Shaping an antibody against a DjlA-type domain

The target is a bacterial protein annotated as containing a co-chaperone DjlA N-terminal domain. Its site is a mostly helical surface that mixes aromatic and aliphatic side chains with charged and polar ones.

Target sequence: MEKTARRRHNGAMGWKRLSDGDWYLLHTLVHVALADGQVVPMEVAFIDSVMKALHLEDEDRARVKSMLRGEVPLPPADVKPPAELTYQRKQDVFRDAISLAFSDGVFADAEKDLINQLVQKLGLHPGDMQILWDRAKRHYLDG

The binder is an antibody Fv, numbered sequentially along each chain.

Starting heavy-chain and light-chain sequences: VH: QVQLQHSGGGLEQPGGSLRISCAASGFVVLFYAMSWVRQAPGKGLQWVSTIEDVGDETHYADSVRGRFTVSRDTSKNMVYLQMNSLRVEDTALYYCVKVQTKSVFWGQGTLVTVSS VL: DIQMTQSPATLSVSPGETVTLSCRASQSVGDRLAWYRHKAGQAPMILVSGGTTRASGAPARFSGSGYGTEFTLTITSLQSEDFAVYYCLQLYSRRHTFGQGTKVEVK

Structure prediction before any mutation:
């Protein structure tokens, strides 16, 4: 509510602030990238592409990169999804998390554990998870 | 809590077929490699098959290749072992296991008996 | 396939004794090795993961050591529930393999 009010819809001079859902997505991706203690270039590139799609300002982009380097604290992985997160956005979070986990061709136990915890909180229907899983697998692992 | 609940065991004749199942709770089966392990009476533990978490690959012990098929159903969070062309030596207690890098998590098993 | 050889095959001991069980792999499995205690009618119980890490819930009397091809499980002060069969399992390959087991029985 307060965060919606801060989204400055004045048109000519408005600056968008990221929603709680956008930050939830970014924090989730940073947790997945850091799961094994090493962040590889493909994971950084994936997260950069997400930040670009969200039109992050330079200050916020720098903050996320500092989180990836372990220089800035990250909210706990067990934080509940924001109440505003629509079902479609929950699917987007899952899709991006598994895509990041597949990006280097290895799906480590630590990443599996994080993603397993994530889906428990998101409440996605199994059919939707299967579709997103199969699509990501085909894109990143099959070619 | 992670749990693996078995079902489908029973008595079959040689040459028959049987499908055994493993219902998982506390984790999403799609995300993990899952294996079947069996123990025949008076024998040790024997790996039977694995379905991988990433990729479509399945793996089978030589003694069951071509007769057994491992699969999973994400909507029911279940793993299956379809056993065809059953032989007396397939008589065993069958376990499904959740595969981890340095260990496995076991269910309680289901008994399959093959006798004439 | 990676062959796992356990020794001894059978061990006859009294309660309270300390025993050491061996597991040898035909090629290196790194630390992708687990030890299980298996009593008839029960699912195998994890004792050690990663060759050396005592599993949560495993009694403190169990310890593992080794890396690569040579692994040991040590049981100090055997209890009545320890008279069982012990298995090592390698998870290095997708074709997992068990040792043939070591039966620990009362003398």
């Amino acid at each position: 509510m307060e965060k919606t009010a801060r989204r400055r819809h004045n048109g000519a001079m408005g600056w968008k602030r990221l929603s709680d859902g956008d930050w939830y997505l970014l924090h989730t991706l940073v947790h997945v990238a850091l799961a094994d203690g090493q962040v590889v270039p493909m994971e950084v590139a994936f997260i950069d592409s997400v930040m670009k799609a969200l039109h992050l300002e330079d200050e916020d982009r720098a903050r996320v990169k500092s989180m990836l380097r372990g220089e800035v604290p990250l909210p706990p992985a067990d934080v509940k999804p924001p109440a505003e997160l629509t079902y479609q956005r929950k699917q987007d979070v899952f899709r991006d998390a598994i895509s990041l986990a597949f990006s280097d061709g290895v799906f480590a136990d630590a990443e599996k554990d994080l993603i397993n915890q994530l889906v428990q909180k998101l409440g996605l229907h199994p059919g939707d998870m299967q579709i997103l899983w199969d699509r990501a697998k085909r894109h990143y692992l099959d070619g | 809590q992670v749990q693996l609940q078995h079902s489908g065991g029973g008595l079959e004749q040689p040459g028959g077929s049987l499908r055994i199942s493993c219902a998982a709770s506390g984790f999403v089966v799609l995300f993990y490699a899952m294996s079947w392990v069996r123990q025949a009476p008076g024998k040790g533990l024997q790996w039977v098959s694995t379905i991988e978490d990433v990729g479509d690959e399945t793996h089978y012990a030589d003694s069951v290749r071509g007769r057994f098929t491992v699969s999973r159903d994400t909507s029911k969070n279940m793993v299956y072992l379809q056993m065809n062309s059953l032989r007396v030596e397939d008589t065993a207690l069958y376990y499904c296991v959740k595969v981890q890098t340095k260990s496995v998590f076991w269910g309680q098993g289901t008994l399959v008996t093959v006798s004439s | 396939d990676i062959q796992m050889t356990q020794s001894p095959a059978t061990l006859s001991v009294s309660p309270g004794e300390t025993v050491t069980l061996s597991c040898r792999a035909s090629q290196s499995v790194g630390d992708r090795l687990a030890w299980y205690r298996h009593k008839a009618g029960q699912a195998p119980m994890i004792l050690v993961s990663g060759g050396t890490t005592r599993a949560s819930g495993a009694p403190a009397r169990f310890s593992g050591s080794g890396y690569g091809t040579e692994f040991t499980l040590t049981i100090t002060s055997l209890q009545s529930e320890d008279f069982a069969v012990y298995y090592c399992l390698q998870l290095y390959s997708r074709r997992h393999t068990f040792g043939q087991g070591t039966k620990v029985e009362v003398k």

All structures and binding outcomes here are computed, with no experiment behind them. Each candidate is built from the best design so far and compared with it.

Is heavy-chain Leu30→Phe predicted to bind less or more avidly? Less avidly. In CDR-H1, the leucine rests against target Gln130 and Trp133, whereas the phenylalanine candidate cannot be placed reliably. A rigid ring may be too bulky here, and leucine stays.

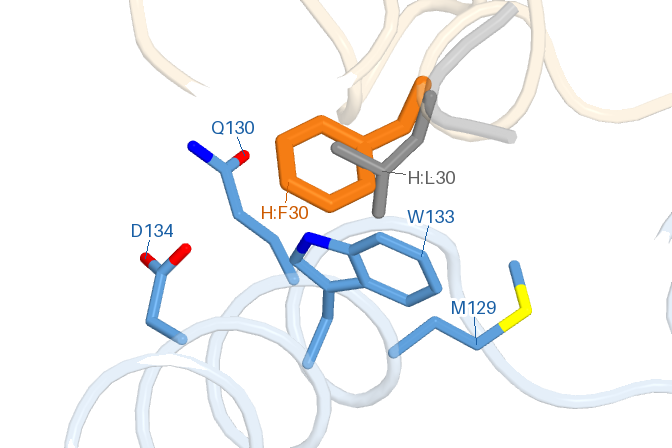
Heavy-chain Leu30→Phe near target Gln130 and Trp133, with the old side chain gray, the new one orange and target residues blue. Here and below, any dashes link polar atoms that lie close in one sampled model; only those that persist from model to model count as bonds in the text.

Is heavy-chain Asp53→Asn expected to be harmful or helpful? Neither; it is roughly neutral. This CDR-H2 aspartate forms a salt bridge with target Lys112, while asparagine only grazes Lys112 and Trp133. The charge pair apparently contributes little, but without a gain, aspartate remains.

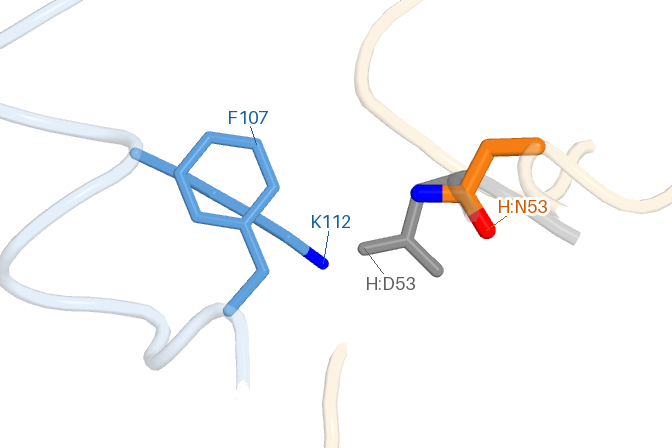
Heavy-chain Asp53→Asn with target Phe107 and Lys112.

Does heavy-chain Phe31→Glu send predicted binding up, down or leave it flat? Down. This CDR-H1 ring nestles among target Phe94, Ile115, Asn116, Val119 and Trp133. Glutamate yields no dependable binding arrangement, probably because a charge is poorly suited to such greasy surroundings. Phenylalanine stays.

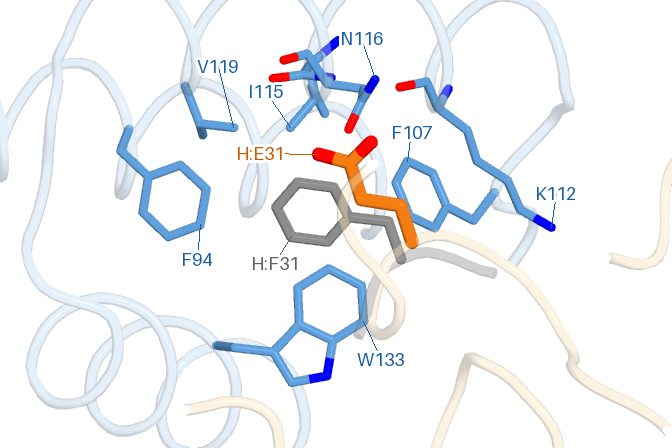
Heavy-chain Phe31→Glu, laid onto the earlier pose, with target Phe94, Ile115, Val119 and Trp133.

Would heavy-chain Gly26→Thr outcompete the best design so far? Yes, by prediction it plausibly would. The CDR-H1 glycine makes no lasting contact, but threonine brings a backbone hydrogen bond to target Gln120. Its branched side chain may help by restricting the loop's flexibility. Threonine is carried forward.

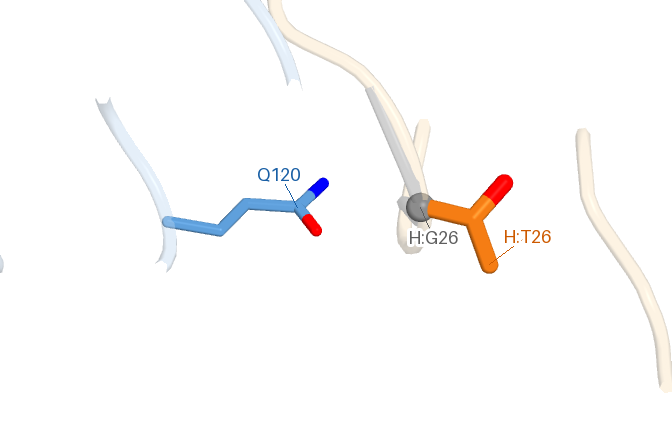
Heavy-chain Gly26→Thr with target Gln120.

Does heavy-chain Gln100→Arg help, hurt or change nothing? It is predicted to help. The CDR-H3 glutamine lies against target Asp109. Arginine keeps that contact and adds a salt bridge to Asp113, so reaching this neighboring acid likely explains the gain. Arginine is adopted.

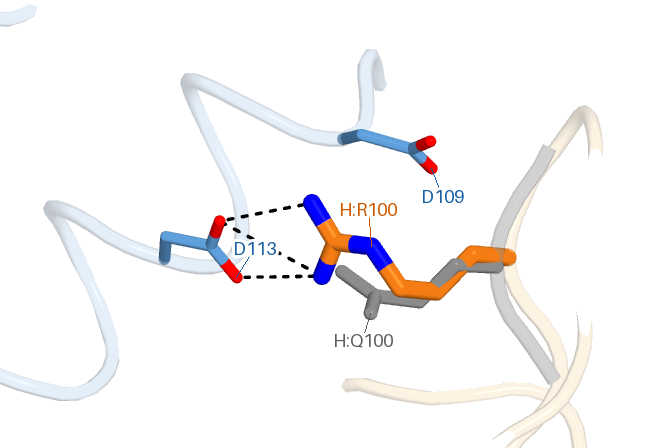
Heavy-chain Gln100→Arg with target Asp109 and Asp113.

If the best design so far acquires heavy-chain Val54→Ile, which way does predicted binding move? Probably nowhere. In CDR-H2, valine touches target Phe107, Lys137 and Leu141. Isoleucine exchanges Phe107 for Trp133 and keeps the rest, apparently an even trade. Valine is retained.

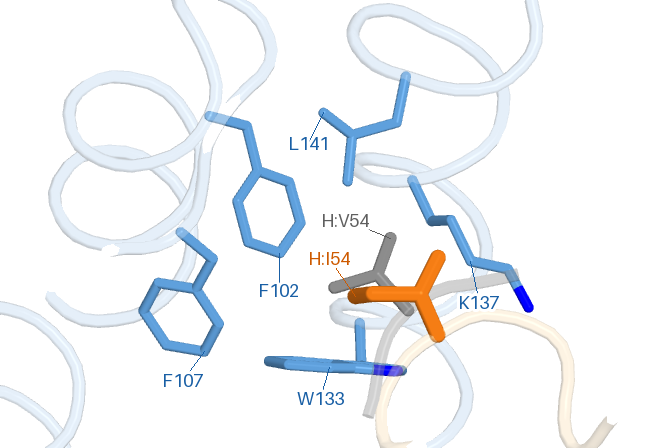
Heavy-chain Val54→Ile with target Phe107, Trp133, Lys137 and Leu141.

Should heavy-chain Phe27→Tyr + Phe31→Asp bind less or more avidly? Far less avidly, the prediction says. Phe27, also in CDR-H1, only brushes target Asn116 and Gln120, while Phe31 fills the hydrophobic patch, now also touching Met129. The candidate has no trustworthy placement and is dropped. Aspartate is the likelier culprit, given the glutamate result, but the pair does not separate their effects.

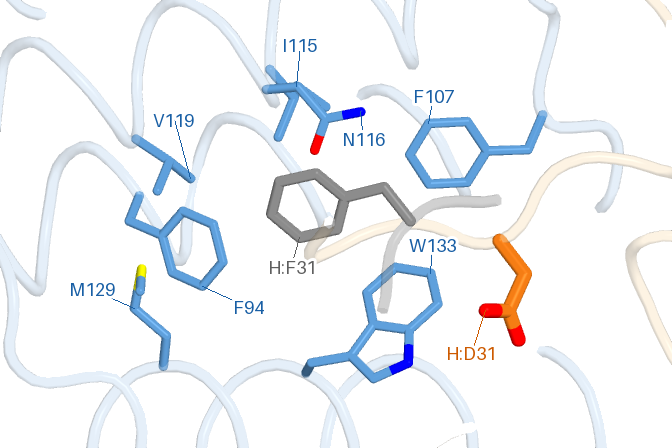
Heavy-chain Phe31→Asp with target Phe94, Ile115, Val119, Met129 and Trp133.

Is heavy-chain Phe31→Pro harmful or helpful to the modelled complex? Very harmful, and it is discarded. The contacts with target Phe94, Ile115, Val119 and Trp133 give way to an uncertain arrangement. Proline is nonpolar, but probably too short to fill the space, and it may distort the loop.

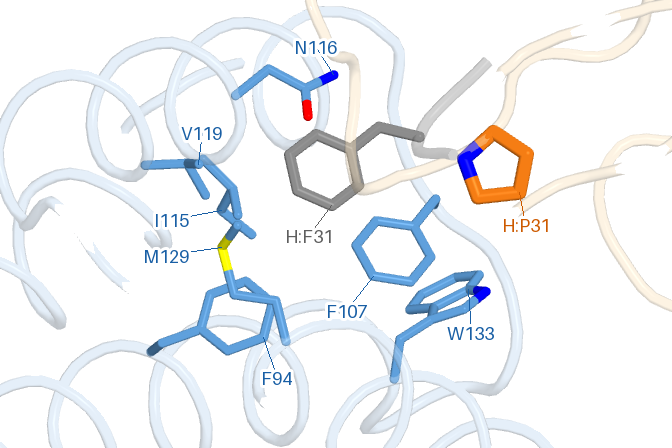
Heavy-chain Phe31→Pro with target Phe94, Ile115, Val119 and Trp133.

Up, down or flat: what does heavy-chain Val54→Pro do to predicted binding? Up. Where valine meets target Phe107, Lys137 and Leu141, proline gives up Lys137 and gains Phe102 and Trp133. Its compact ring seems to suit these aromatic neighbors, and may also steady CDR-H2. Proline is kept.

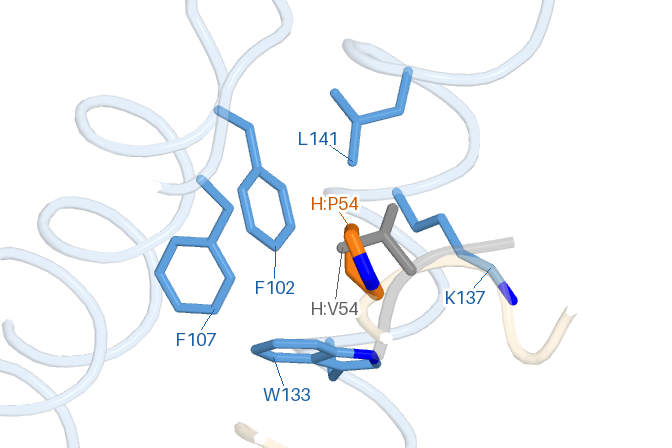
Heavy-chain Val54→Pro with target Phe102, Phe107, Trp133, Lys137 and Leu141.

Would heavy-chain Tyr32→Leu beat the best design so far for the target? No, it is predicted to lose badly. This CDR-H1 tyrosine leans against target Lys112 and Asn116 and hydrogen-bonds to Asp113. Leucine has neither the flat ring nor the hydroxyl, which may be why no convincing pose emerges. Tyrosine stays.

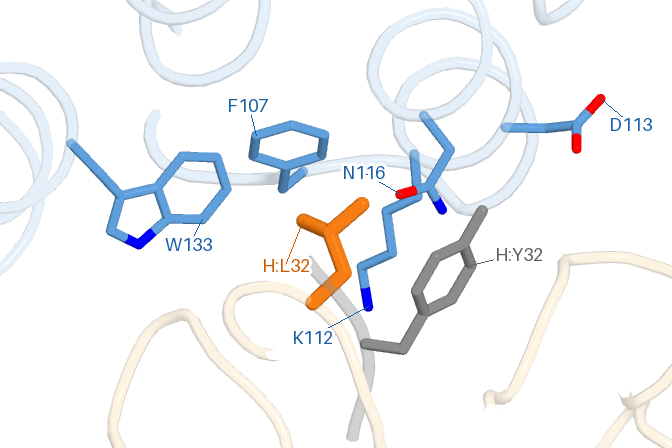
Heavy-chain Tyr32→Leu with target Lys112, Asp113 and Asn116.

How does heavy-chain Arg100→Pro rate: helps, hurts or neutral? It hurts predicted binding severely and is set aside. Proline still touches target Asp109, but the salt bridge to Asp113 disappears. Neighboring heavy-chain Thr101 also loses its hydrogen bonds to Asp109, suggesting that proline bends CDR-H3 out of position.

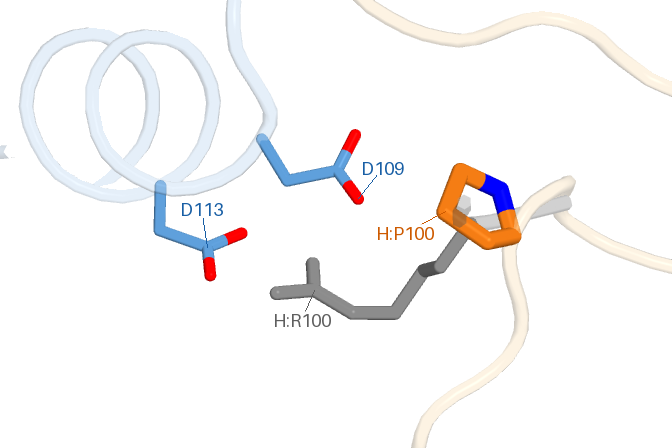
Heavy-chain Arg100→Pro with target Asp109 and Asp113.

With heavy-chain Phe31→Tyr, which direction would computed binding take? Sharply downward. Phenylalanine sits among target Phe94, Ile115, Val119 and Trp133, yet the nearly identical tyrosine leaves the complex without a reliable pose. The patch may lack room or a partner for the added hydroxyl. Phenylalanine remains.

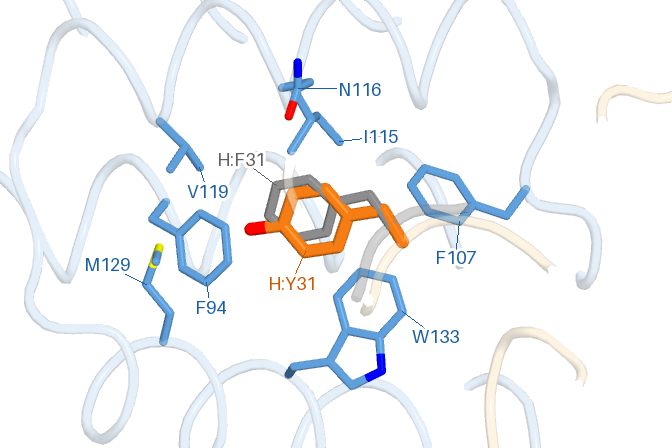
Heavy-chain Phe31→Tyr with target Phe94, Ile115, Val119 and Trp133.

Is heavy-chain Thr101→Asn expected to bind less or more avidly? Less avidly. This CDR-H3 threonine hydrogen-bonds to target Asp109 through both backbone and side chain. Asparagine preserves the backbone bond, but its side chain merely rests against the acid. The hydroxyl seems better placed than an amide, so threonine stays.

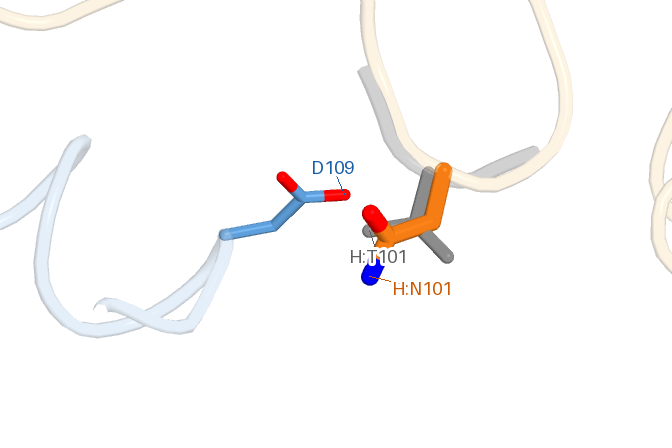
Heavy-chain Thr101→Asn with target Asp109.

Is heavy-chain Asp56→Gly + Arg100→Tyr harmful or helpful? Helpful, by prediction, and both mutations are carried forward. In CDR-H2, Asp56 began with a salt bridge to target Lys137 but now only skims it, and glycine makes no steady contact. Tyr100 lies against target Asp109 and Asp113, replacing arginine's salt bridge with a hydrogen bond to Asp113. Meanwhile, heavy-chain Pro54 gains a backbone hydrogen bond to target Trp133 and leaves Phe107. Neither mutation can take sole credit, but position 100 evidently works without a positive charge.

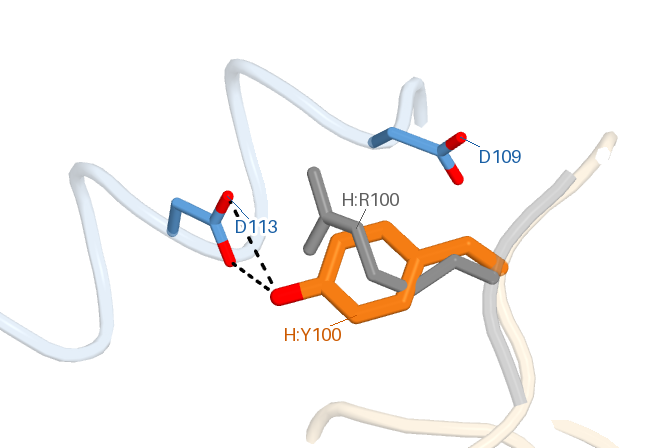
Heavy-chain Arg100→Tyr with target Asp109 and Asp113.

Does heavy-chain Pro54→Val move predicted binding up, down or not at all? Far down. Valine touches target Lys137 and Leu141, surrendering proline's contacts with Phe102 and Trp133, including the backbone hydrogen bond. This reversal shows that proline matters in the current setting too, and it is kept.

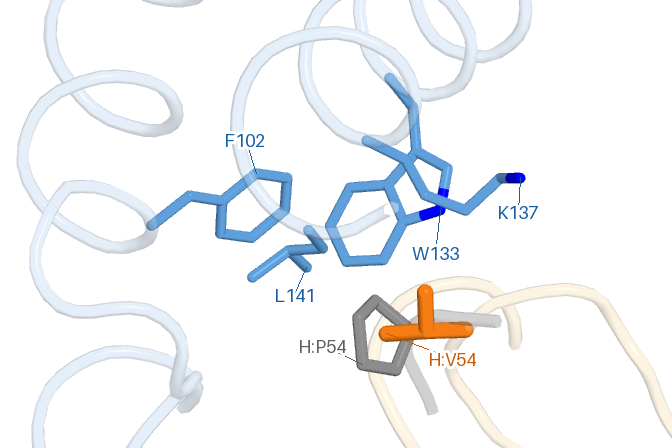
Heavy-chain Pro54→Val with target Phe102, Trp133, Lys137 and Leu141.

Would heavy-chain Phe27→Arg outcompete the best design so far? No, it would plausibly lose in the model. Phenylalanine has only glancing contact with target Asn116 and Gln120. Arginine lies against target His139 and hydrogen-bonds to it, but with the antibody in a different pose. Phe27 may support the loop's shape, though the contacts do not establish that. It stays.

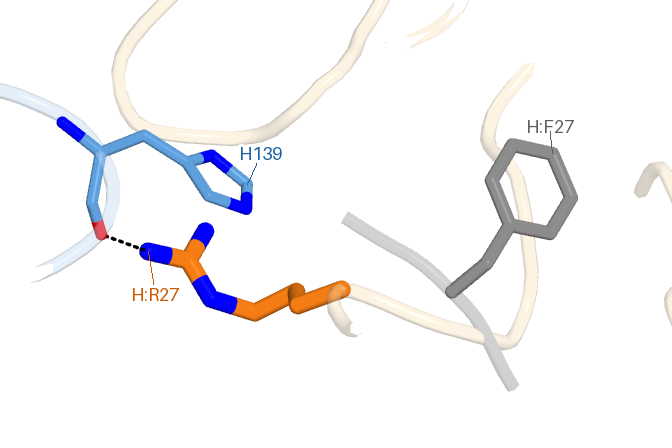
Heavy-chain Phe27→Arg with target His139, the old binder laid onto the new pose.

The best design overall carries heavy-chain Gly26→Thr + Val54→Pro + Asp56→Gly + Gln100→Tyr, with the light-chain sequence unchanged. It is predicted to bind far better than the start, through a confidently modelled interface.

Final sequences: VH: QVQLQHSGGGLEQPGGSLRISCAASTFVVLFYAMSWVRQAPGKGLQWVSTIEDPGGETHYADSVRGRFTVSRDTSKNMVYLQMNSLRVEDTALYYCVKVYTKSVFWGQGTLVTVSS VL: DIQMTQSPATLSVSPGETVTLSCRASQSVGDRLAWYRHKAGQAPMILVSGGTTRASGAPARFSGSGYGTEFTLTITSLQSEDFAVYYCLQLYSRRHTFGQGTKVEVK

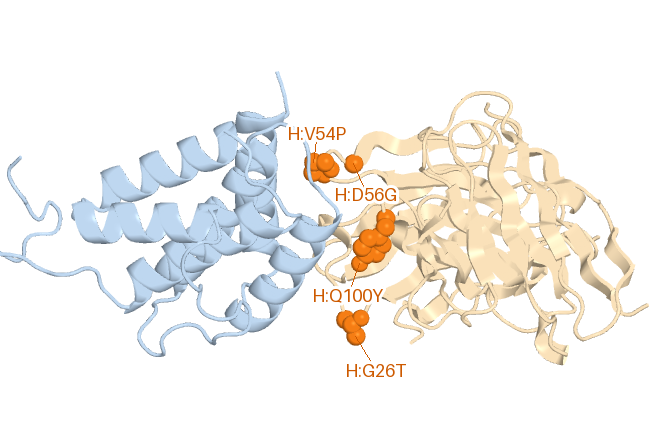
The final complex, with the target pale blue, the binder pale orange and side chains that differ from the start as orange spheres.

For this target, the predictions favor a hydrophobic anchor bordered by well-placed hydrogen bonds. Heavy-chain Phe31 supplies the anchor against target Phe94, Ile115, Val119 and Trp133, and charge, proline and even an added hydroxyl are best avoided there. Heavy-chain position 30 prefers leucine to phenylalanine, while position 54 prefers proline's compact ring against target Phe102, Trp133 and Leu141.

Along target Asp109, Lys112 and Asp113, the predictions favor hydrogen-bond donors: heavy-chain Tyr32, Thr101 and a long donor such as tyrosine or arginine at 100. Avoid leucine at 32, asparagine at 101 and proline at 100. At the edge, heavy-chain Thr26 is favored, although its bond to target Gln120 is not evident in the final interface, and Phe27 is preferred to arginine. The salt bridges from heavy-chain Asp53 and Asp56 appear dispensable, so snug fit and hydrogen-bond geometry look like better guides than charge pairing alone.